# Side-chain substitutions in a minibinder against a Sordariaceae cupin

The binder covers a largely hydrophobic β-sheet surface, edged by loops and charged side chains, on the Cupin 2 conserved barrel domain-containing protein from Sordariaceae. All structures and binding effects described here are computed, and none is measured.

Target sequence: MNLNLCTPGNAPSGYAHSASWFQQRVGQVIPIGTNGSTLQVLNLQNTATATPLANDCQDLSVIVFEGTVEVILQDVPVFTLSRGGHWAVGVGKECKVRNPHKRSKAILYVVGTLVRGTAE

Starting binder, 68 residues: SPDRELLRSVVEALRAIFAADGMPESEFQRAFQEADNRSGHRSPREQLRVLLEVFFRRLDRHPRRRRQ

Binder helix 1 lies across target Ser61, Tyr109, Val111 and Thr113, while helix 3 covers target Ile63, Phe65, Arg83 and His86. Each variant is made from and compared with the working design, the best sequence up to that point. Substitutions always refer to the binder.

## 1. p.Arg8Glu, p.Val11Leu and p.Leu52Glu

Binder Leu52, in helix 3, rests against target Ile63 and His86, whereas binder Arg8 and Val11 make no lasting contact. Predicted binding is reduced, and the variant cannot be placed reliably on the target. Burying a carboxylate in a hydrophobic contact is a plausible cause, although that change is not tested alone.

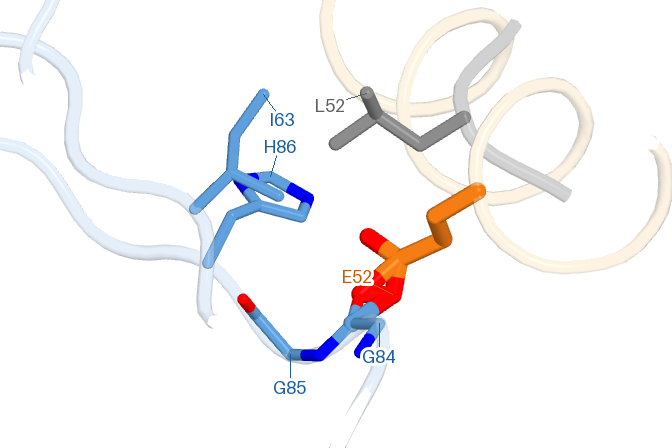
Substitution p.Leu52Glu beside target Ile63 and His86, with the old side chain gray, the new one orange and target residues blue. Dashes in these pictures mark polar contacts in a single prediction; the text goes by what most predictions agree on, which may be fewer bonds.

## 2. p.Arg8Phe and p.Ala20Trp

In helix 1, Arg8 has no stable partner, and Ala20 sits against target Ser18 and Phe22. The variant underperforms in silico and yields no dependable binding geometry. The rigid indole may be too bulky for the alanine's site.

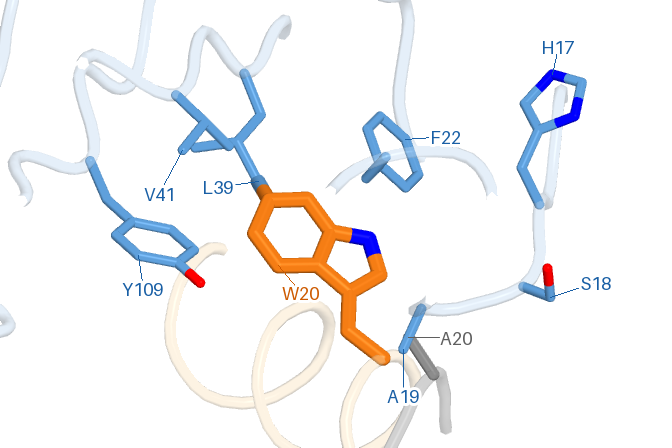
Substitution p.Ala20Trp near target Ser18, Phe22 and Tyr109.

## 3. p.Glu5Arg, p.Leu6Arg and p.Arg49His

Binder Leu6 contacts target Ser61, while binder Glu5 and Arg49 only graze target Thr113 and His86, respectively. The result is a large predicted gain, and this variant becomes the working design.

Binder Arg6 forms a salt bridge with target Asp59, and binder Arg5 hydrogen-bonds to the backbone of target Leu114 despite lying against the like-charged target Arg116. Binder His49 remains marginal. The new polar bonds at the start of helix 1 probably explain the gain, though their shares cannot be separated.

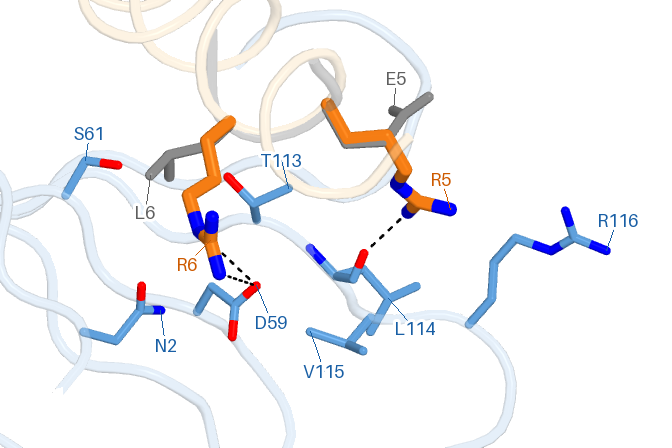
Substitutions p.Glu5Arg and p.Leu6Arg near target Asp59, Leu114 and Arg116, with the old binder overlaid on the new pose.

## 4. p.Ala16Val and p.Asp21Gln

Binder Ala16 scarcely reaches target Phe22, Ile32 and Leu39, and binder Asp21 brushes target Ala19. Predicted affinity increases, so both substitutions are kept.

Val16 now packs against those hydrophobic residues, and Gln21 lies against target Phe65. Elsewhere, binder His49 hydrogen-bonds to target His86, and binder Gly40 makes a backbone hydrogen bond with target Met1. Filling a nonpolar hollow and removing a charge near an aromatic ring may both help.

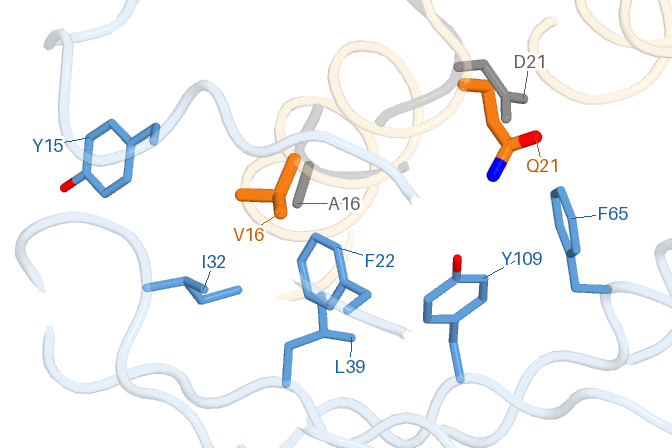
Substitutions p.Ala16Val and p.Asp21Gln near target Phe22, Ile32, Leu39 and Phe65, with the old binder overlaid on the new pose.

## 5. p.Arg8Ala and p.Glu12Asp

In the working design, Arg8 contacts target Leu5, and binder Glu12 contacts target Gly33. Predicted binding is essentially unchanged, and the variant is not adopted. Ala8 has no partner, Asp12 meets target Ile32, and binder Leu7 and Phe32 release target Leu3. The lost contacts appear to be minor or offset.

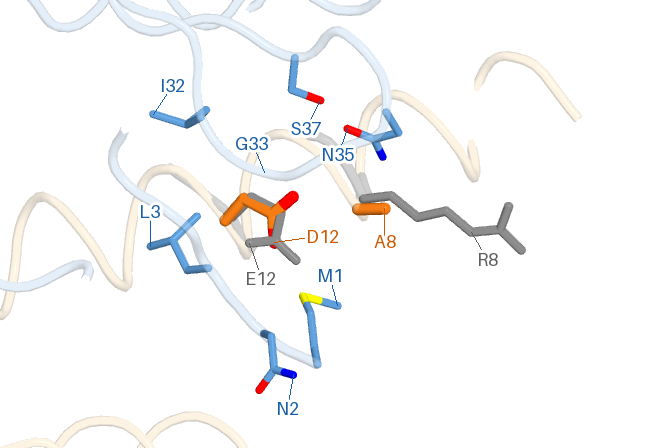
Substitutions p.Glu12Asp and p.Arg8Ala with target Leu3, Ile32, Gly33 and Asn35.

## 6. p.Pro2Arg, p.Glu12Asp, p.Asp36Ser and p.Pro63Glu

Binder Pro2 grazes target Asp59, and binder Glu12 rests on target Gly33. In helix 2, Asp36 contacts target Leu3 and hydrogen-bonds to its backbone, while Pro63 in helix 3 has no partner. This variant outperforms the working design in silico and replaces it.

Arg2 forms a salt bridge with target Asp59, as Glu63 does with target Arg83. Asp12 and Ser36 keep only faint contacts. Charge pairing at both ends of the interface is the likely benefit, especially since p.Glu12Asp is also part of the neutral variant 5.

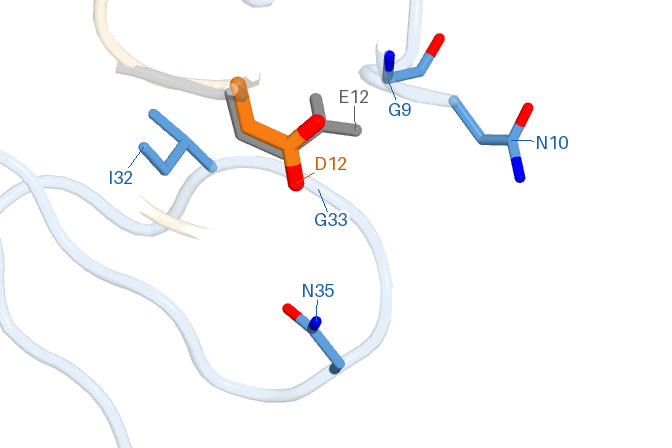
Substitution p.Glu12Asp beside target Ile32, Gly33 and Asn35.

## 7. p.Asp12Lys and p.Ala35Pro

Binder Asp12 skims target Ile32, Gly33 and Asn35, and binder Ala35 skims target Leu3. The pair is predicted to bind worse. Lys12 gains a hydrogen bond to target Asn35, but Pro35 makes no lasting contact and the binder shifts. Proline may distort helix 2, though a cost from the charge reversal is also possible.

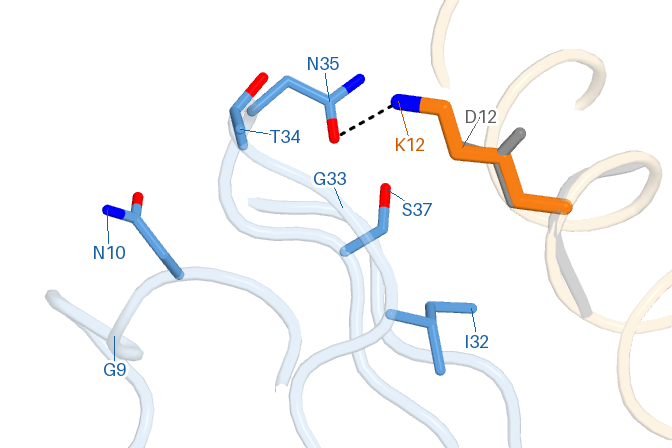
Substitution p.Asp12Lys beside target Ile32, Gly33 and Asn35.

## 8. p.Phe28Tyr and p.Ser36Leu

Within helix 2, Phe28 has no stable target contact and Ser36 just reaches target Leu3. Predicted affinity stays about level, and the working design is retained. Leu36 packs against target Leu3 and binder Val11 against target Cys6, while Tyr28 remains unengaged. Loss of the salt bridge from binder Arg6 to target Asp59 may cancel these additions.

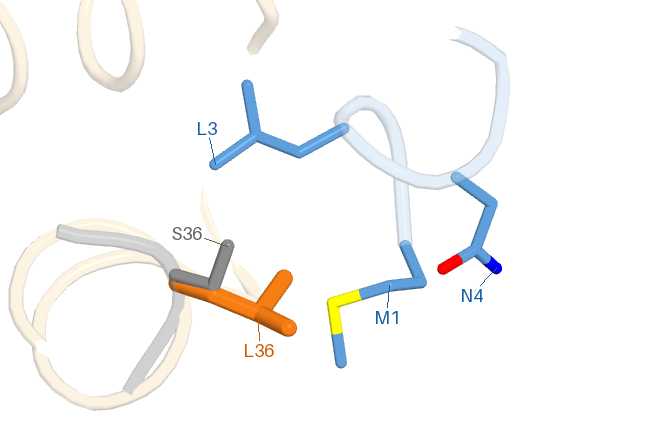
Substitution p.Ser36Leu beside target Met1, Leu3 and Asn4.

## 9. p.Arg6Pro, p.Ala13Gln and p.Ala20Ile

Along helix 1, Arg6 pairs with target Asp59, Ala13 meets target Val111, and Ala20 contacts target Phe22 and the backbone of target His17. A large predicted loss follows, with no reliable placement of the binder. Proline removes a charge partner and may strain the helix, while larger side chains may crowd both alanine sites.

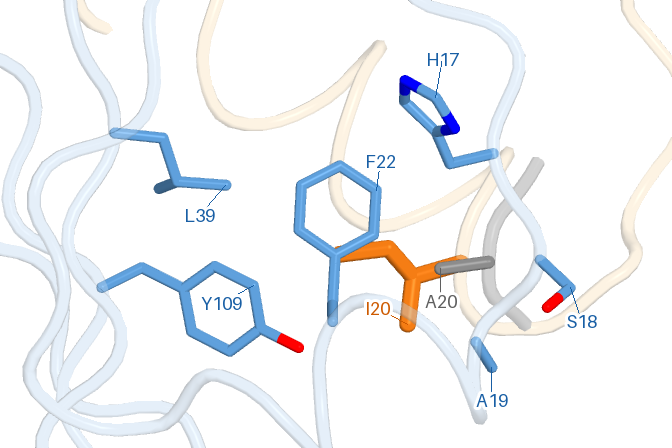
Substitution p.Ala20Ile near target His17, Phe22 and Tyr109.

## 10. p.Leu7Phe, p.Ala13Asn and p.Ser39Asn

Binder Leu7 and Ala13 contact target Leu3 and Val111, respectively, and binder Ser39 has no partner. Predicted affinity decreases. Asn13 lies among target Ile32, Leu39 and Val111, the binder moves, and its Val16 loses target Leu39. Phe7 and Asn39 make no lasting contact. A larger, polar residue probably suits position 13 poorly, consistent with variant 9, although neither variant isolates it.

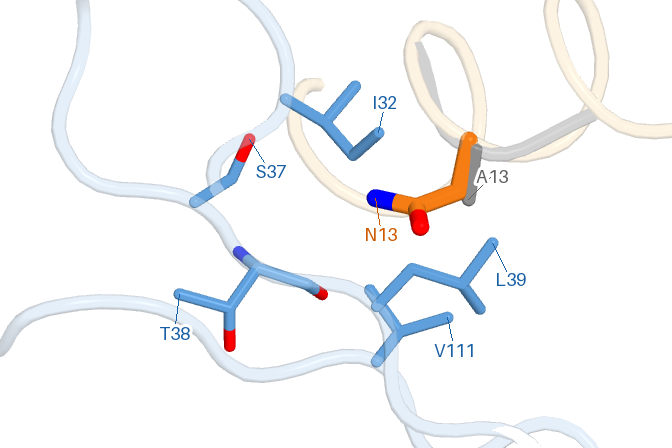
Substitution p.Ala13Asn among target Ile32, Leu39 and Val111.

## 11. p.Arg6Pro and p.Asp12Asn

Binder Arg6 bridges to target Asp59, while binder Asp12 lightly touches the target loop around Gly33. Predicted binding is reduced. Pro6 only brushes target Ser61 and Thr113, and binder Ser9 loses its packing against that threonine. Since Asn12 stays peripheral, the proline is the likelier cause.

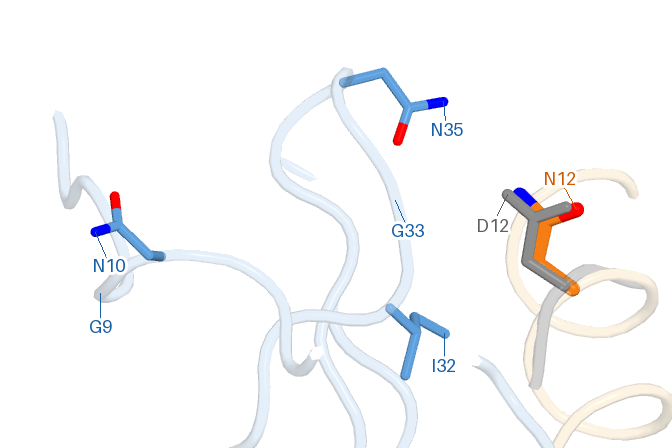
Substitution p.Asp12Asn beside target Ile32 and Asn35.

## 12. p.Gln47Trp, p.His49Leu and p.Leu59Tyr

In helix 3, Gln47 grazes target Met1 and Asn2, His49 hydrogen-bonds to target His86, and Leu59 contacts target Phe65 and Arg83. The combination underperforms in silico. Trp47 and Leu49 find no partners, and Tyr59 retains only target Phe65. The binder shifts and its Glu63 no longer pairs with target Arg83, so lost polar bonds may account for the result.

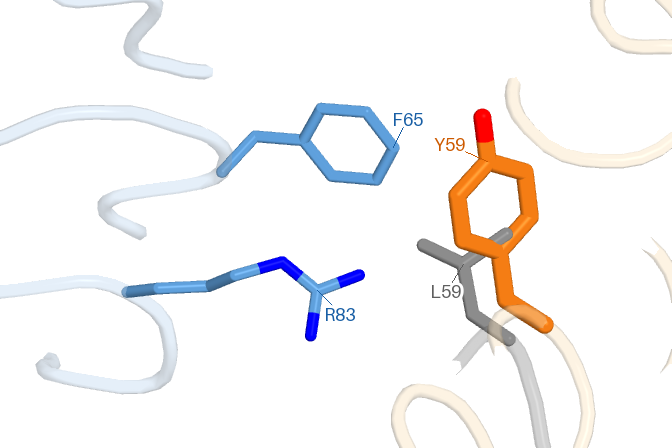
Substitution p.Leu59Tyr beside target Phe65 and Arg83.

## 13. p.Ala20Met and p.Leu59Phe

Binder Ala20 meets target His17 and Phe22, and binder Leu59 meets target Phe65 and Arg83. There is no clear predicted gain or loss, and neither substitution is kept. Met20 reaches target Phe22 and Tyr109, while Phe59 holds target Phe65. Position 20 thus accepts a longer side chain, perhaps because methionine is flexible and unbranched.

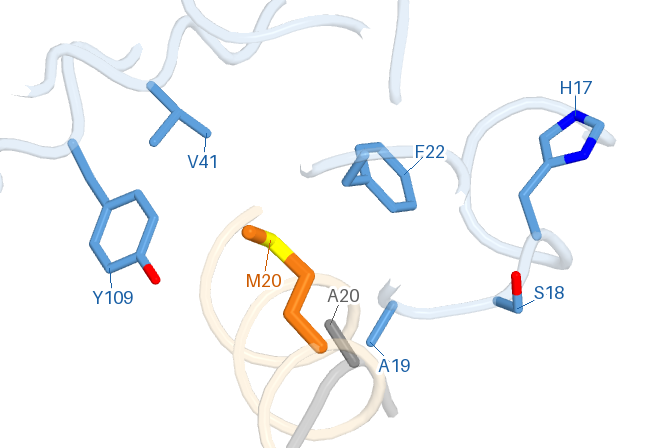
Substitution p.Ala20Met near target Phe22 and Tyr109.

## 14. p.Ser36Thr and p.Gln47Ile

Binder Ser36 skims target Leu3, and binder Gln47 skims target Met1 and Asn2. Predicted binding is about the same, leaving the working design in place. Ile47 packs against target Met1 and Leu3, while Thr36 remains marginal. The target's N-terminus may be too mobile to reward extra packing.

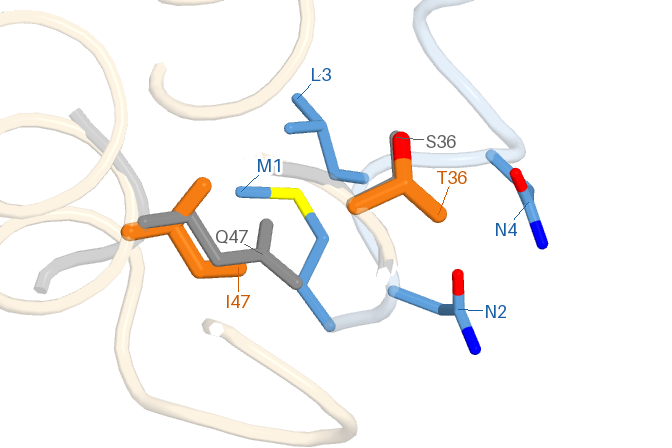
Substitutions p.Gln47Ile and p.Ser36Thr beside target Met1 through Asn4.

## 15. p.Leu7Ile, p.Ile17Gln and p.Glu63Gln

Binder Leu7 contacts target Leu3, binder Ile17 lies against target Phe65 and Tyr109, and binder Glu63 pairs with target Arg83. The variant is predicted to bind worse.

Gln17 hydrogen-bonds to target Tyr109 and meets target Leu39, but both it and binder Gln21 lose target Phe65. Ile7 makes only faint contacts, and neutral Gln63 cannot form the salt bridge. The new hydrogen bond apparently fails to repay the lost packing and charge pairing.

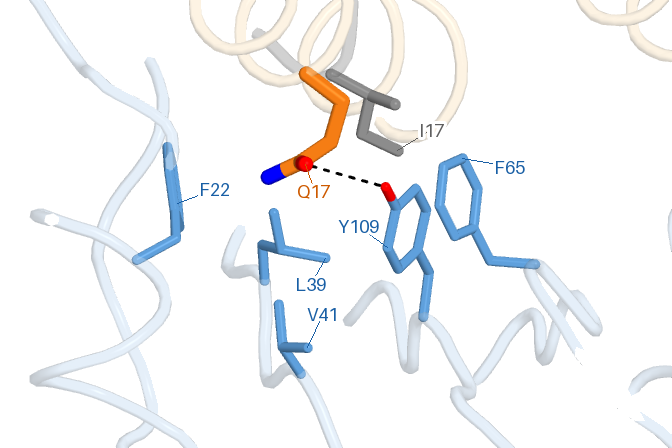
Substitution p.Ile17Gln among target Leu39, Phe65 and Tyr109.

## 16. p.Arg8Val, p.Val16Arg and p.Gln29Ile

Binder Val16 nestles against target Tyr15, Phe22 and Leu39. Binder Arg8 grazes target Cys6 and Asn35, and binder Gln29 grazes target Pro8. Predicted affinity hardly changes, and the variant is set aside. Arg16 packs against target Ile32 and Leu39, possibly through its aliphatic stem. New contacts from Val8 to target Leu5 and from Ile29 to target Pro8 could mask a cost.

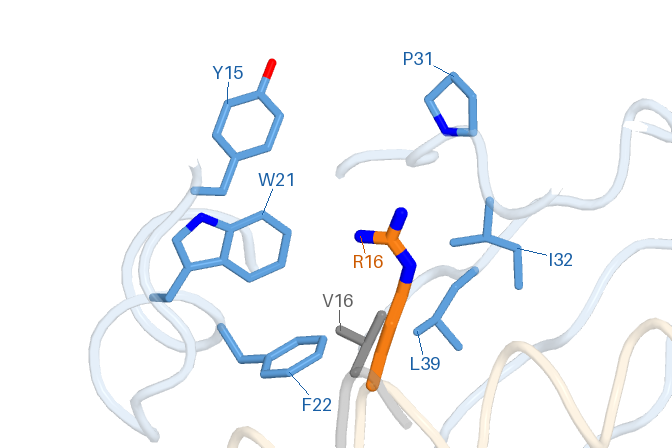
Substitution p.Val16Arg among target Tyr15, Phe22, Ile32 and Leu39.

## 17. p.Leu14Phe, p.Ala20Met, p.Phe32Leu and p.Arg66Ala

Binder Leu14 and Arg66 lack stable partners, binder Ala20 meets target His17 and Phe22, and binder Phe32 brushes target Leu3. Predicted binding is effectively unchanged, so the working design stands. Phe14 reaches target Ile63 and Met20 keeps target Phe22, while Leu32 and Ala66 are unengaged. The contacts do not explain why the added packing brings no benefit.

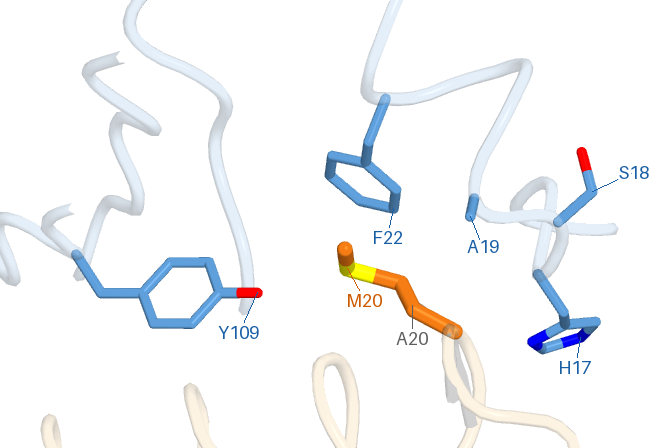
Substitution p.Ala20Met near target His17, Phe22 and Tyr109.

## The resulting design

Variant 6 is the best overall and is predicted to bind far better than the start. It carries p.Pro2Arg, p.Glu5Arg, p.Leu6Arg, p.Glu12Asp, p.Ala16Val, p.Asp21Gln, p.Asp36Ser, p.Arg49His and p.Pro63Glu.

Final sequence: SRDRRRLRSVVDALRVIFAAQGMPESEFQRAFQEASNRSGHRSPREQLHVLLEVFFRRLDRHERRRRQ

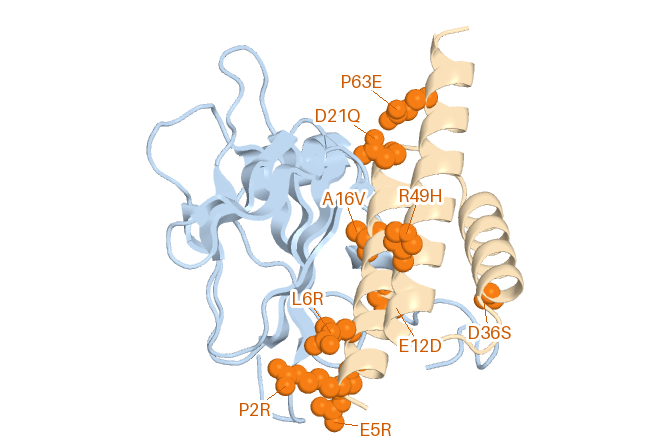
The final complex, with the target pale blue, the binder pale orange and side chains that differ from the start as orange spheres.

## What the target wants from a binder

The predictions favor a hydrophobic center flanked by complementary charges, although each position's role is inferred from combined substitutions. In the center, binder Ile17, Leu52, Phe56 and Leu59 cover the patch formed by target Ile63, Phe65, His86 and Tyr109. A small residue suits binder position 13 against target Val111, and position 16 appears to want enough nonpolar reach to meet target Leu39.

At the edges, the favored pattern places binder Arg2 and Arg6 opposite target Asp59, and binder Asp60 and Glu63 opposite target Arg83. Hydrogen bonds link binder Arg5 to the backbone of target Val115, binder Ser9 to target Ser37 and Thr113, and binder His49 to target His86.

Extra packing against the target's N-terminus offers little predicted benefit. Binder position 20 tolerates methionine, whereas tryptophan and isoleucine there accompany predicted losses. The models also argue against polar replacements at binder positions 13, 17 and 52, proline at helical positions 6 and 35, and loss of the salt bridge at position 63.